The starting design is an antibody Fv whose VH and VL loops rest on a mostly helical face of its target, a DUF6455 domain-containing protein from Paracoccaceae.

Target: MTCHPPKPLGDATTHYWLVQDMARAAGVDLAAEVESGNLTTENWSNMVQRCRGCAWERDGGCSRWMAAQETDDPIDVPSLCENVETFAKLRMPAAE

Starting design: VH: QVQLQQPGAELVKPGASVKLSCKASGYTHTYDYDHWVKQRPGHGLEWIGEIDPGDGYTNYNEKIQKKATLTADKSSSTAFMQLSSLTSEDSAVYYCARLEFIDPEIVWGAGTTVTVSS VL: DILLTQSPAILSVSPGERVSFSCRASQSVYKALHWYQQRTNGSPRLLIKYANLLASGIPSRFSGSGSGTDFTLSINSVESEDIANYYCQQMRYEPSTFGSGTKLEIK

Here is the predicted structure of the unmutated complex.
Amino acid sequence: MTCHPPKPLGDATTHYWLVQDMARAAGVDLAAEVESGNLTTENWSNMVQRCRGCAWERDGGCSRWMAAQETDDPIDVPSLCENVETFAKLRMPAAE
Amino acid sequence: QVQLQQPGAELVKPGASVKLSCKASGYTHTYDYDHWVKQRPGHGLEWIGEIDPGDGYTNYNEKIQKKATLTADKSSSTAFMQLSSLTSEDSAVYYCARLEFIDPEIVWGAGTTVTVSS
Amino acid sequence: DILLTQSPAILSVSPGERVSFSCRASQSVYKALHWYQQRTNGSPRLLIKYANLLASGIPSRFSGSGSGTDFTLSINSVESEDIANYYCQQMRYEPSTFGSGTKLEIK
């Protein structure tokens, strides 16, 4: 059993780009979701804040996982991502 | 297009402080991050720090002596950087740059030339 | 700190030639690398964001490639207005850092 000290939040801009990169991997266009009303800019900012607290990325885990993806097809967001539920919701068909 | 307005020049004495402004005009987003960058003559670009004007989060370049304090006034769409305890090594052009969420886009101001001279 | 090494320091080419700028990071920054143009007496202008995405309003003759540690900015047919300094910036690790720049000159 390992006890770690509290982790400070990650950098805002770093995690902004990580959220964008995960969205691309998941086949989600966040700007388009805002335009269509499926996402507010406040929701987007909250996604970045959740990502800033991500333990998976502390050692570059999310970044390495995304760099290892070799397909252009949308892929399922791993459960390790703090935004997994949000991406799942955004991938559902619109107008439902 | 967002435009960032910075005063062109500031002349200050050694040991003094100066507060630099960066005002956004045109369309602005509620969720933008502001960055500040220093450029000395004959030197490259040096990142100073960032601020999230939504919650006041700041992040500074810890590698250099901290001279800057970043603040933002969201209601006026203006970011500020206060530089303290100025020396001749602080004479530089100081840029603000704004990361806009939507496009995304990084827009730069024209820079403020700070001259520290007795 | 992540050191970004840009080479060469000066590129001198004829109009219409293809030119490439190199930026090498001291450790992987994944795709979090941006390219800027700065003309004399101007402010930096974003050209390429996140390694290979063309920034808004930038001519299609500009392109970016690479990931990890090795990145390239290319101009496929250089024009006289492209005379400037070109910088790379990484935004993966605090502090964000810039390369020392490559100056483009037209013969």
């Amino acid at each position: 059993m390992t006890c770690h000290p509290p982790k400070p939040l990650g950098d805002a801009t770093t995690h902004y780009w990580l959220v964008q990169d995960m969205a691309r991997a998941a086949g989600v266009d966040l700007a388009a979701e805002v335009e269509s009303g499926n996402l507010t800019t406040e929701n987007w900012s909250n996604m970045v804040q959740r990502c800033r607290g991500c333990a998976w990325e502390r050692d570059g885990g999310c970044s390495r996982w995304m760099a290892a993806q070799e397909t252009d097809d949308p892929i399922d967001v791993p459960s390790l991502c703090e935004n997994v539920e949000t991406f799942a919701k955004l991938r559902m068909p619109a107008a439902e | 297009q967002v435009q960032l307005q910075q005063p062109g020049a500031e002349l200050v004495k050694p040991g003094a402080s100066v507060k630099l402004s960066c005002k956004a005009s045109g369309y602005t987003h509620t969720y933008d991050y502001d960055h500040w960058v220093k450029q000395r003559p004959g030197h490259g670009l040096e990142w100073i720090g960032e601020i999230d004007p939504g919650d006041g989060y700041t992040n500074y370049n810890e590698k250099i002596q901290k001279k800057a304090t970043l603040t933002a006034d969201k209601s006026s769409s203006t970011a500020f950087m206060q530089l303290s305890s100025l020396t001749s090594e602080d004479s530089a052009v100081y840029y603000c740059a704004r990361l806009e969420f939507i496009d995304p886009e990084i827009v730069w101001g024209a820079g403020t030339t700070v001259t520290v001279s007795s | 700190d992540i050191l970004l090494t840009q080479s060469p320091a000066i590129l001198s080419v004829s109009p219409g030639e293809r030119v490439s700028f190199s930026c090498r990071a001291s450790q992987s920054v994944y795709k979090a690398l941006h390219w800027y143009q700065q003309r004399t007496n101007g402010s930096p202008r974003l050209l390429i964001k996140y390694a290979n995405l063309l920034a808004s309003g930038i001519p299609s003759r500009f392109s970016g490639s690479g990931s990890g540690t090795d990145f390239t900015l290319s101009i496929n047919s250089v024009e006289s207005e492209d005379i400037a300094n070109y910088y790379c910036q990484q935004m993966r690790y605090e502090p964000s850092t810039f390369g020392s720049g490559t100056k483009l000159e037209i013969k």

VH covers the target's Thr13, Tyr16 and Trp44, while VL reaches Asp21 and Ser63, and both touch Trp17. Binder residues carry a VH or VL prefix, and all others are the target's. Numbering is sequential along each chain, not by an antibody scheme. Every structure and binding outcome here is a computational prediction, not an observation.

## Position 31 on both chains

VH Tyr31 rests on Thr41, Glu42 and Ser45, and VL Lys31 sits near the similarly charged Arg24. Do VH p.Tyr31His and VL p.Lys31Arg strengthen binding?

Yes, predicted binding improves, and this becomes the running best. Histidine keeps the same neighbors, while arginine lies against Arg24, perhaps because their flat ends can stack despite their charges. Either change could be responsible.

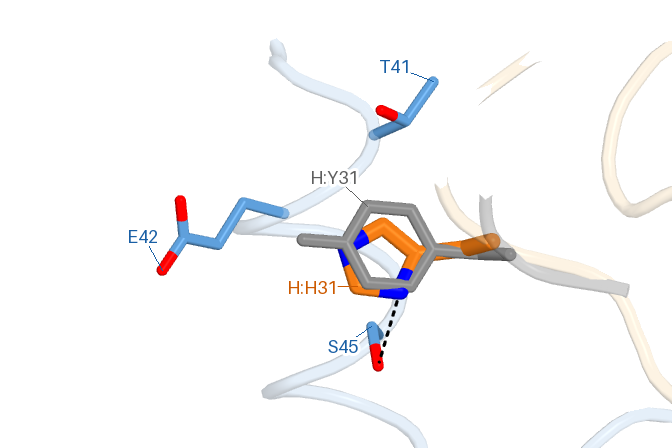
VH p.Tyr31His beside Thr41, Glu42 and Ser45, with the old side chain gray, the new one orange and target residues blue. These views use one predicted model apiece and draw its polar contacts as dashes; the text follows the consensus of the predictions, so the two can differ.

## Leucine in CDR-L1

VL Tyr30 leans on Ser63. With VL p.Tyr30Leu, would the binder hold on more firmly?

Yes, more firmly in the model, so the change is carried forward. Leucine settles against Asp21, Met66 and Ala67, a partly nonpolar patch that probably suits a compact hydrophobic side chain.

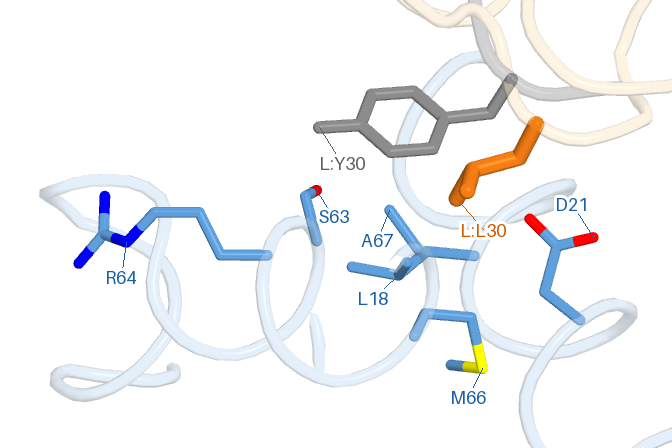
VL p.Tyr30Leu near Asp21, Met66 and Ala67.

## Two VL arginines

VL Arg31 touches Arg24, and VL Arg92 touches Leu18. What would you expect from VL p.Arg31Asp with VL p.Arg92Phe?

Expect much weaker binding. An acid near Arg24 sounds attractive, but the model finds no reliable placement for this binder, leaving no contacts to interpret.

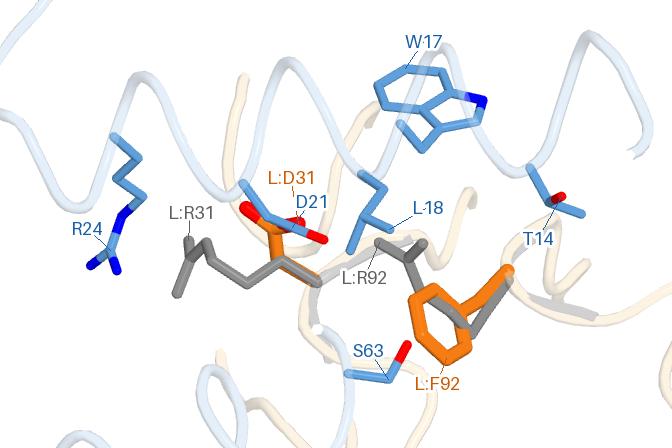
VL p.Arg92Phe and VL p.Arg31Asp, overlaid on the earlier pose near Leu18 and Arg24.

## Valine in CDR-L3

What's the verdict on VL p.Arg92Val alone, replacing the arginine beside Leu18?

Predicted binding falls sharply. Valine keeps Leu18 and adds a backbone hydrogen bond to Thr14, so the contacts don't explain the drop. In the starting model this arginine reaches Glu57 and Ser63, which may be relevant.

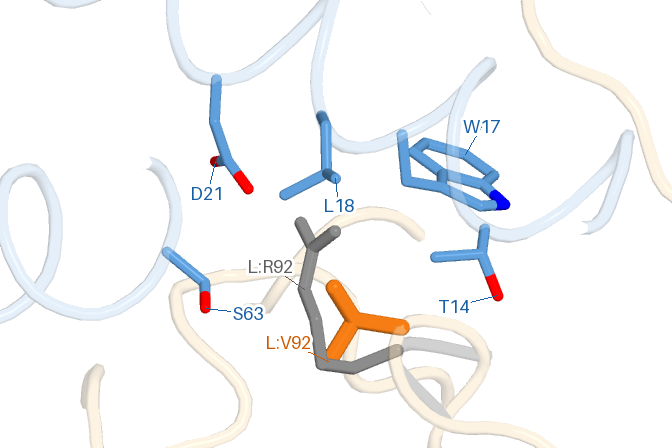
VL p.Arg92Val near Thr14 and Leu18.

## Around Trp17

VH Ile102 touches Thr41, and VL His34 touches Trp17. VL Tyr50 lies on Trp17 and Gln20 and hydrogen-bonds to Asp21. Do VH p.Ile102His, VL p.His34Phe and VL p.Tyr50Leu strengthen binding?

No, predicted binding stays about the same, and the running best stands. Both new VL residues keep Trp17, while VH His102 only grazes Ala31 and Trp44. The lost bonds to Asp21 may be dispensable.

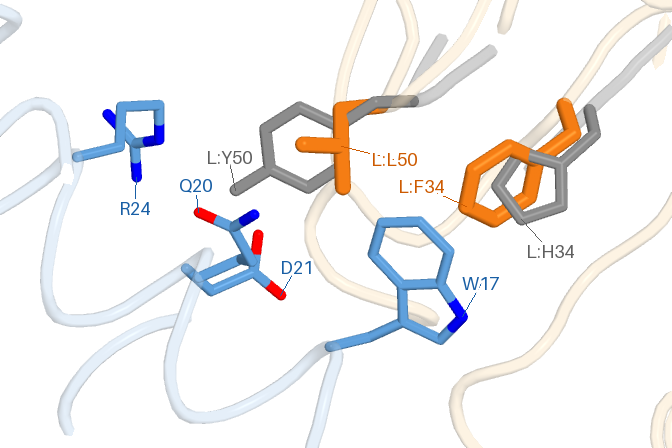
VL p.Tyr50Leu and VL p.His34Phe near Trp17 and Asp21.

## Two tyrosines and an asparagine

VH Tyr33 covers Ala12 and Thr13, VH Asn59 hydrogen-bonds to Asp11, and VL Tyr50 spans Trp17, Gln20 and Asp21. Would VH p.Tyr33Gln, VH p.Asn59Ile and VL p.Tyr50Pro give a firmer hold?

No, the modelled hold is weaker. Glutamine keeps only Ala12, and proline only Trp17. Isoleucine puts a nonpolar group against charged Asp11, one plausible cost among several.

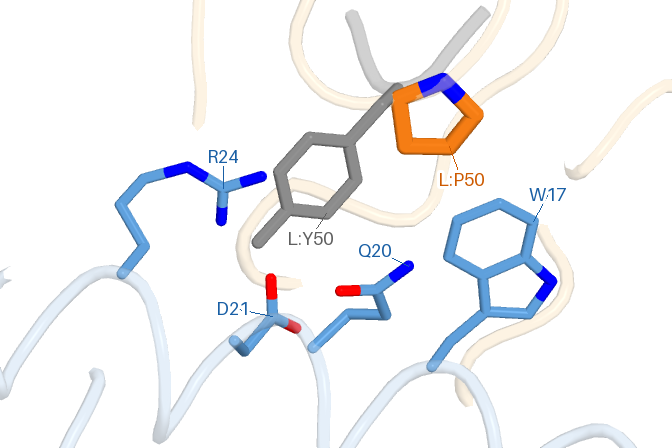
VL p.Tyr50Pro near Trp17, Gln20 and Asp21.

## Smaller side chains in three loops

VH Tyr57 meets Arg52, VH Leu99 meets Tyr16 and Trp17, and VL Arg92 meets Leu18. What should we expect from VH p.Tyr57His, VH p.Leu99Ala and VL p.Arg92Thr?

Expect a large loss. The model cannot place this binder with confidence. Shrinking VH Leu99 may leave a gap beside two aromatic rings, but no single change can be blamed.

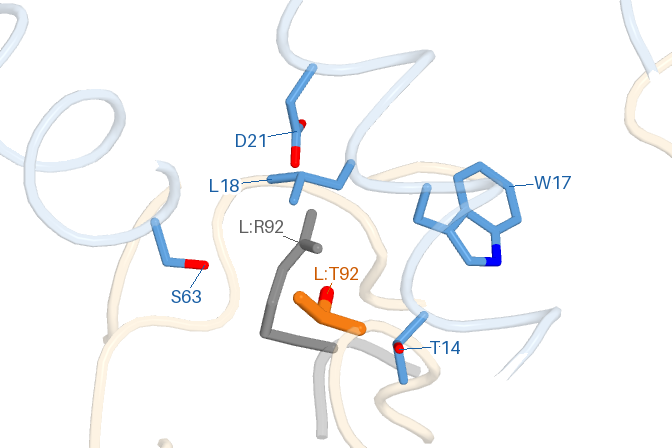
VL p.Arg92Thr, overlaid on the earlier pose near Thr14 and Leu18.

## An isoleucine and two serines

VL Leu30 contacts Asp21, Met66 and Ala67; VL Tyr50 contacts Trp17, Gln20 and Asp21; VL Arg92 contacts Leu18. What's the verdict on VL p.Leu30Ile, VL p.Tyr50Ser and VL p.Arg92Ser?

The prediction shows no real change. Isoleucine keeps leucine's patch and adds Ser63, while the serines hardly reach the target. VL Arg92 is therefore replaceable in this combination, for reasons the contacts don't reveal.

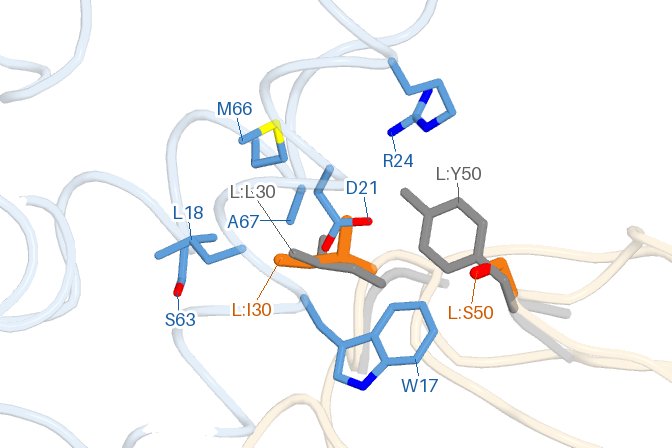
VL p.Leu30Ile and VL p.Tyr50Ser near Trp17, Asp21, Met66 and Ala67.

## An isomer in CDR-H3

VH Ile102 rests on Thr41. Does VH p.Ile102Leu strengthen binding?

No, computed binding is about level. Leucine turns to Ala31, Val34 and Trp44, apparently trading one adequate resting place for another.

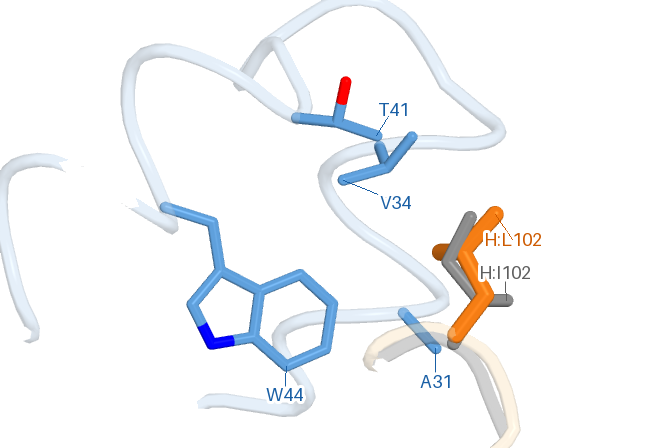
VH p.Ile102Leu among Ala31, Val34, Thr41 and Trp44.

## Phenylalanine and arginine in VL

VL Tyr50 lies along Trp17 and Gln20 and bonds to Asp21, while VL Met91 sits on Thr13 and Trp17. Would VL p.Tyr50Phe with VL p.Met91Arg hold more firmly?

No, far less firmly in the model. Arginine forms a salt bridge with Asp11, but the binder shifts, phenylalanine moves toward Thr14 and Leu18, and VH Tyr33 and VH His35 stop packing against Thr13. The new charge pair may come at the expense of the overall fit.

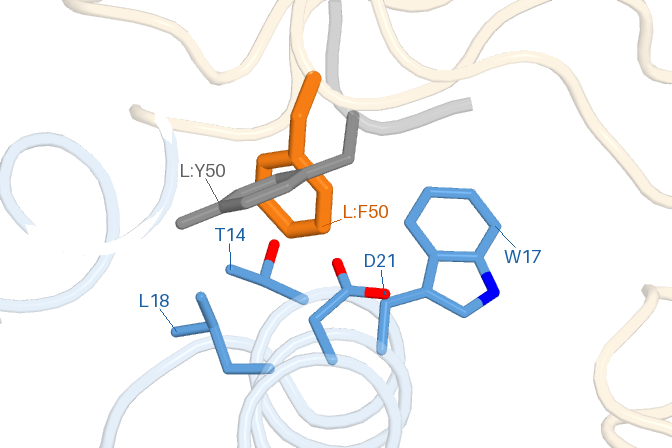
VL p.Tyr50Phe near Thr14, Trp17 and Leu18, with the old binder overlaid on the new pose.

## Serine and histidine in VH

VH Tyr33 covers Ala12 and Thr13, and VH Ile102 touches Thr41. What would you expect from VH p.Tyr33Ser with VH p.Ile102His?

Expect roughly unchanged binding. Both new residues merely brush the target, but VH Asp52 and VH Asp55 gain salt bridges to Arg52, which may compensate.

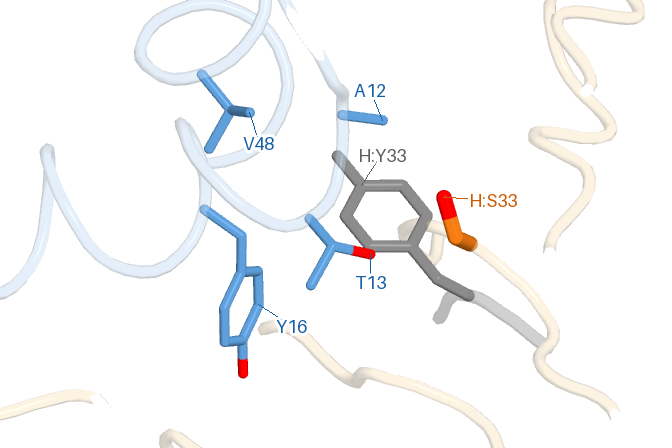
VH p.Tyr33Ser near Ala12 and Thr13.

## Rings in the third loops

VH Phe101 nestles among Tyr16, Trp44, Ser45 and Val48, while VL Tyr93 skims Thr14 and Ser63. What's the verdict on VH p.Phe101Ile with VL p.Tyr93His?

Predicted binding hardly moves. Isoleucine loses Val48 but keeps the other contacts, including a backbone hydrogen bond to Tyr16, so a ring seems optional here. Histidine stays peripheral.

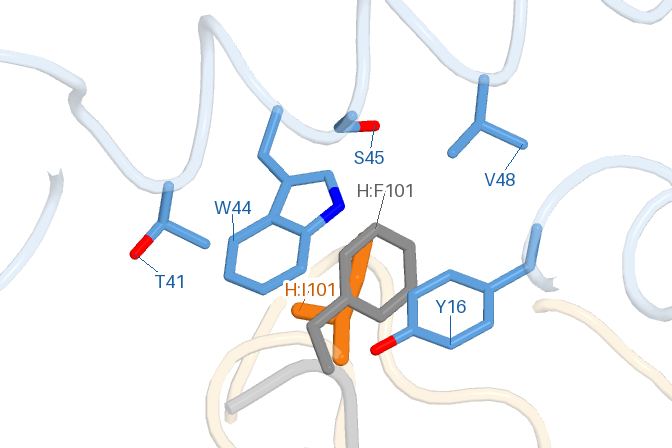
VH p.Phe101Ile among Tyr16, Trp44, Ser45 and Val48.

## Methionine and glutamate in VL

VL Arg31 lies against Arg24, and VL Arg92 against Leu18. Do VL p.Arg31Met and VL p.Arg92Glu strengthen binding?

No, predicted binding weakens. Methionine keeps Arg24 without the like charge, but glutamate lands near Asp21, where repulsion may outweigh any relief.

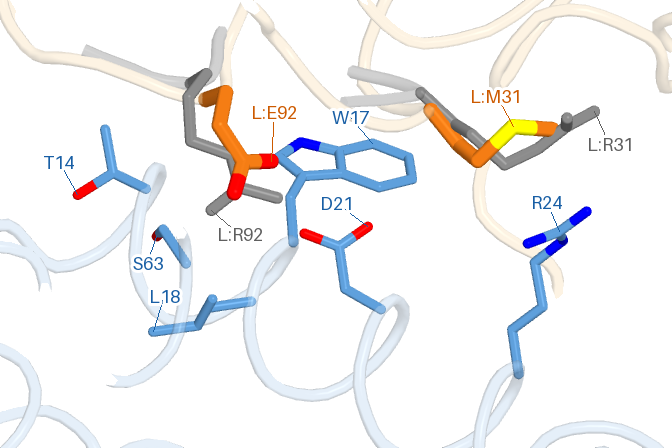
VL p.Arg92Glu and VL p.Arg31Met near Asp21 and Arg24.

## Tyrosine, methionine and alanine

VH His31 touches Thr41, Glu42 and Ser45; VH Phe101 touches Tyr16, Trp44, Ser45 and Val48; VL Met91 touches Thr13 and Trp17. Would VH p.His31Tyr, VH p.Phe101Met and VL p.Met91Ala tighten the hold?

No, the modelled hold loosens. Tyrosine keeps histidine's neighbors, methionine misses Val48, and alanine scarcely reaches the target. VH Leu99 also leaves Trp17, so thinner packing there is a possible cause.

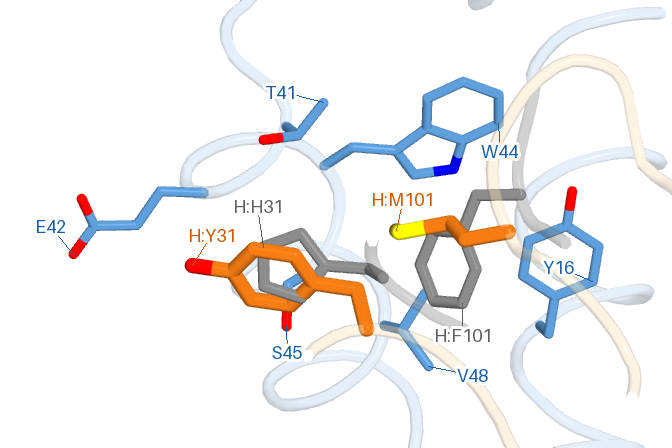
VH p.Phe101Met and VH p.His31Tyr near Tyr16, Thr41, Trp44 and Ser45.

## Two acids and a proline

VH Asp52 grazes Gln49, VH Glu100 grazes Tyr16, and VH Pro104 rests on Tyr16 and Trp17. What should we expect from VH p.Asp52Tyr, VH p.Glu100Leu and VH p.Pro104Gly?

Expect stronger binding, making this the running best. Tyrosine packs against Ala12, and leucine stays marginal. Glycine, which unlike proline has a backbone NH, hydrogen-bonds through its backbone to Tyr16. VH Asp55 also engages Gln49 and Arg52. Any of these could contribute.

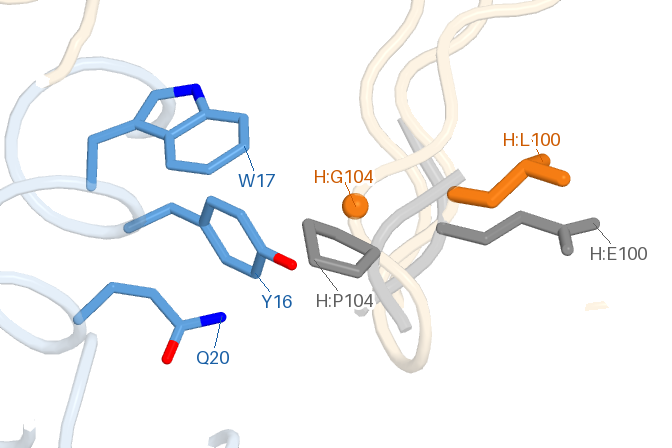
VH p.Pro104Gly and VH p.Glu100Leu near Tyr16 and Trp17.

## One hydroxyl group

VL Tyr50 lies on Trp17 and hydrogen-bonds to Gln20 and Asp21. What's the verdict on VL p.Tyr50Phe alone?

There is no real predicted change, so tyrosine stays. Phenylalanine covers the same residues plus Arg24, suggesting that the hydroxyl adds little. This points to VL p.Met91Arg as the likelier cause of the earlier pair's loss.

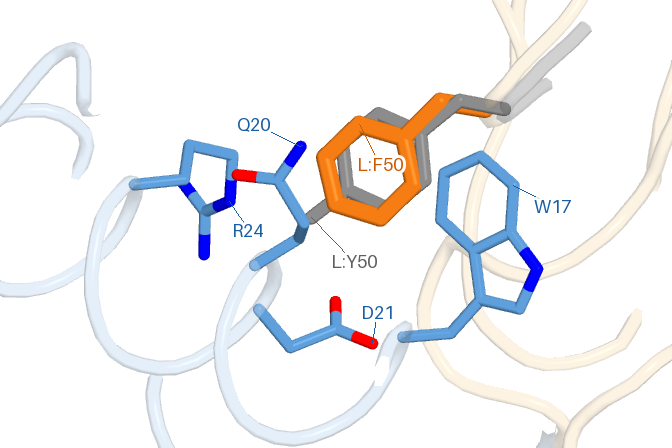
VL p.Tyr50Phe beside Trp17, Gln20, Asp21 and Arg24.

## Two aromatics and a glycine

VL Leu30 meets Asp21, Met66 and Ala67, and VL Met91 meets Thr13 and Trp17. VL Arg92 now touches Leu18, pairs with Glu57 and hydrogen-bonds to Ser63. Do VL p.Leu30Phe, VL p.Met91Gly and VL p.Arg92Trp strengthen binding?

No, predicted binding drops steeply, and the pose shifts. Phenylalanine moves to Ser63 and Arg64, glycine offers only a backbone bond to Thr14, and tryptophan touches Glu57 without a salt bridge. The redistributed bulk probably fits poorly.

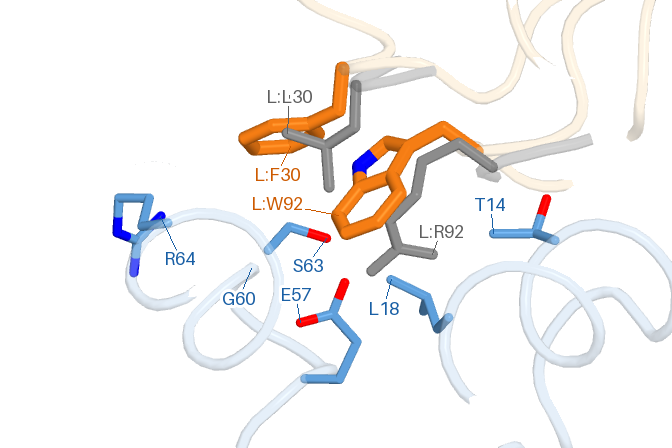
VL p.Arg92Trp and VL p.Leu30Phe near Glu57, Ser63 and Arg64, with the old binder overlaid on the new pose.

## Proline in CDR-H2

VH Tyr52 rests on Ala12, and VL Tyr93 skims Thr14 and Ser63. Would VH p.Tyr52Pro with VL p.Tyr93Ile hold more firmly?

No, less firmly in the model. Proline keeps Ala12 and isoleucine barely reaches Thr14, but VH Tyr57 loses Asp11 and VH His31 loses its hydrogen bond to Ser45. Proline may be reshaping its loop.

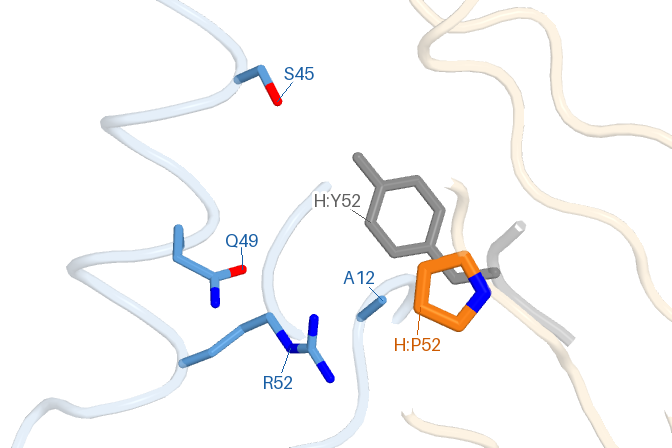
VH p.Tyr52Pro near Ala12 and Gln49.

## What this target wants

The best design overall carries VH p.Tyr31His, p.Asp52Tyr, p.Glu100Leu and p.Pro104Gly, plus VL p.Tyr30Leu and p.Lys31Arg. Its predicted binding is far better than the starting design's.

Final design: VH: QVQLQQPGAELVKPGASVKLSCKASGYTHTHDYDHWVKQRPGHGLEWIGEIYPGDGYTNYNEKIQKKATLTADKSSSTAFMQLSSLTSEDSAVYYCARLLFIDGEIVWGAGTTVTVSS VL: DILLTQSPAILSVSPGERVSFSCRASQSVLRALHWYQQRTNGSPRLLIKYANLLASGIPSRFSGSGSGTDFTLSINSVESEDIANYYCQQMRYEPSTFGSGTKLEIK

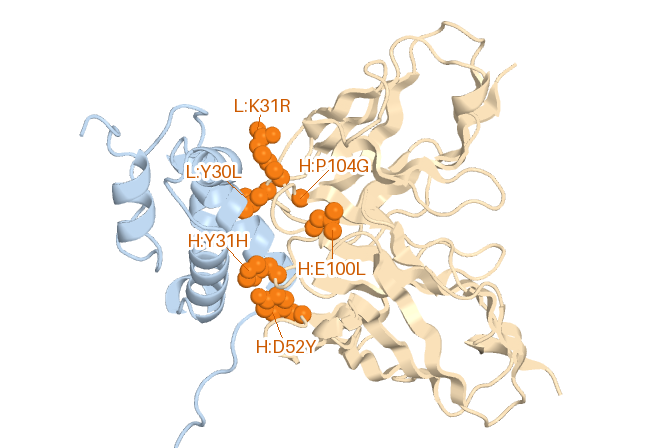
The final complex, with the target pale blue, the binder pale orange and changed side chains as orange spheres.

The predictions favor hydrophobic cover over Thr13, Tyr16, Trp17 and Trp44, supplied by VH Leu99, VH Phe101 and VL Met91, with backbone bonds to Tyr16 from VH Phe101 and VH Gly104. At VL 30 they favor an aliphatic side chain against Met66 and Ala67, the only gain traced to a single change.

Polar partners complete the modelled interface: VH His35 and VH Glu50 at Thr13, VH Asn59 at Asp11, and VH Asp55 at Arg52. VL 50 and VH 102 tolerate variety. At VL 92 the predictions favor arginine, since only serine, in one combination, kept pace. They argue against valine or an acid there, and against designs that shrink or charge VL Met91, although that residue was never changed alone.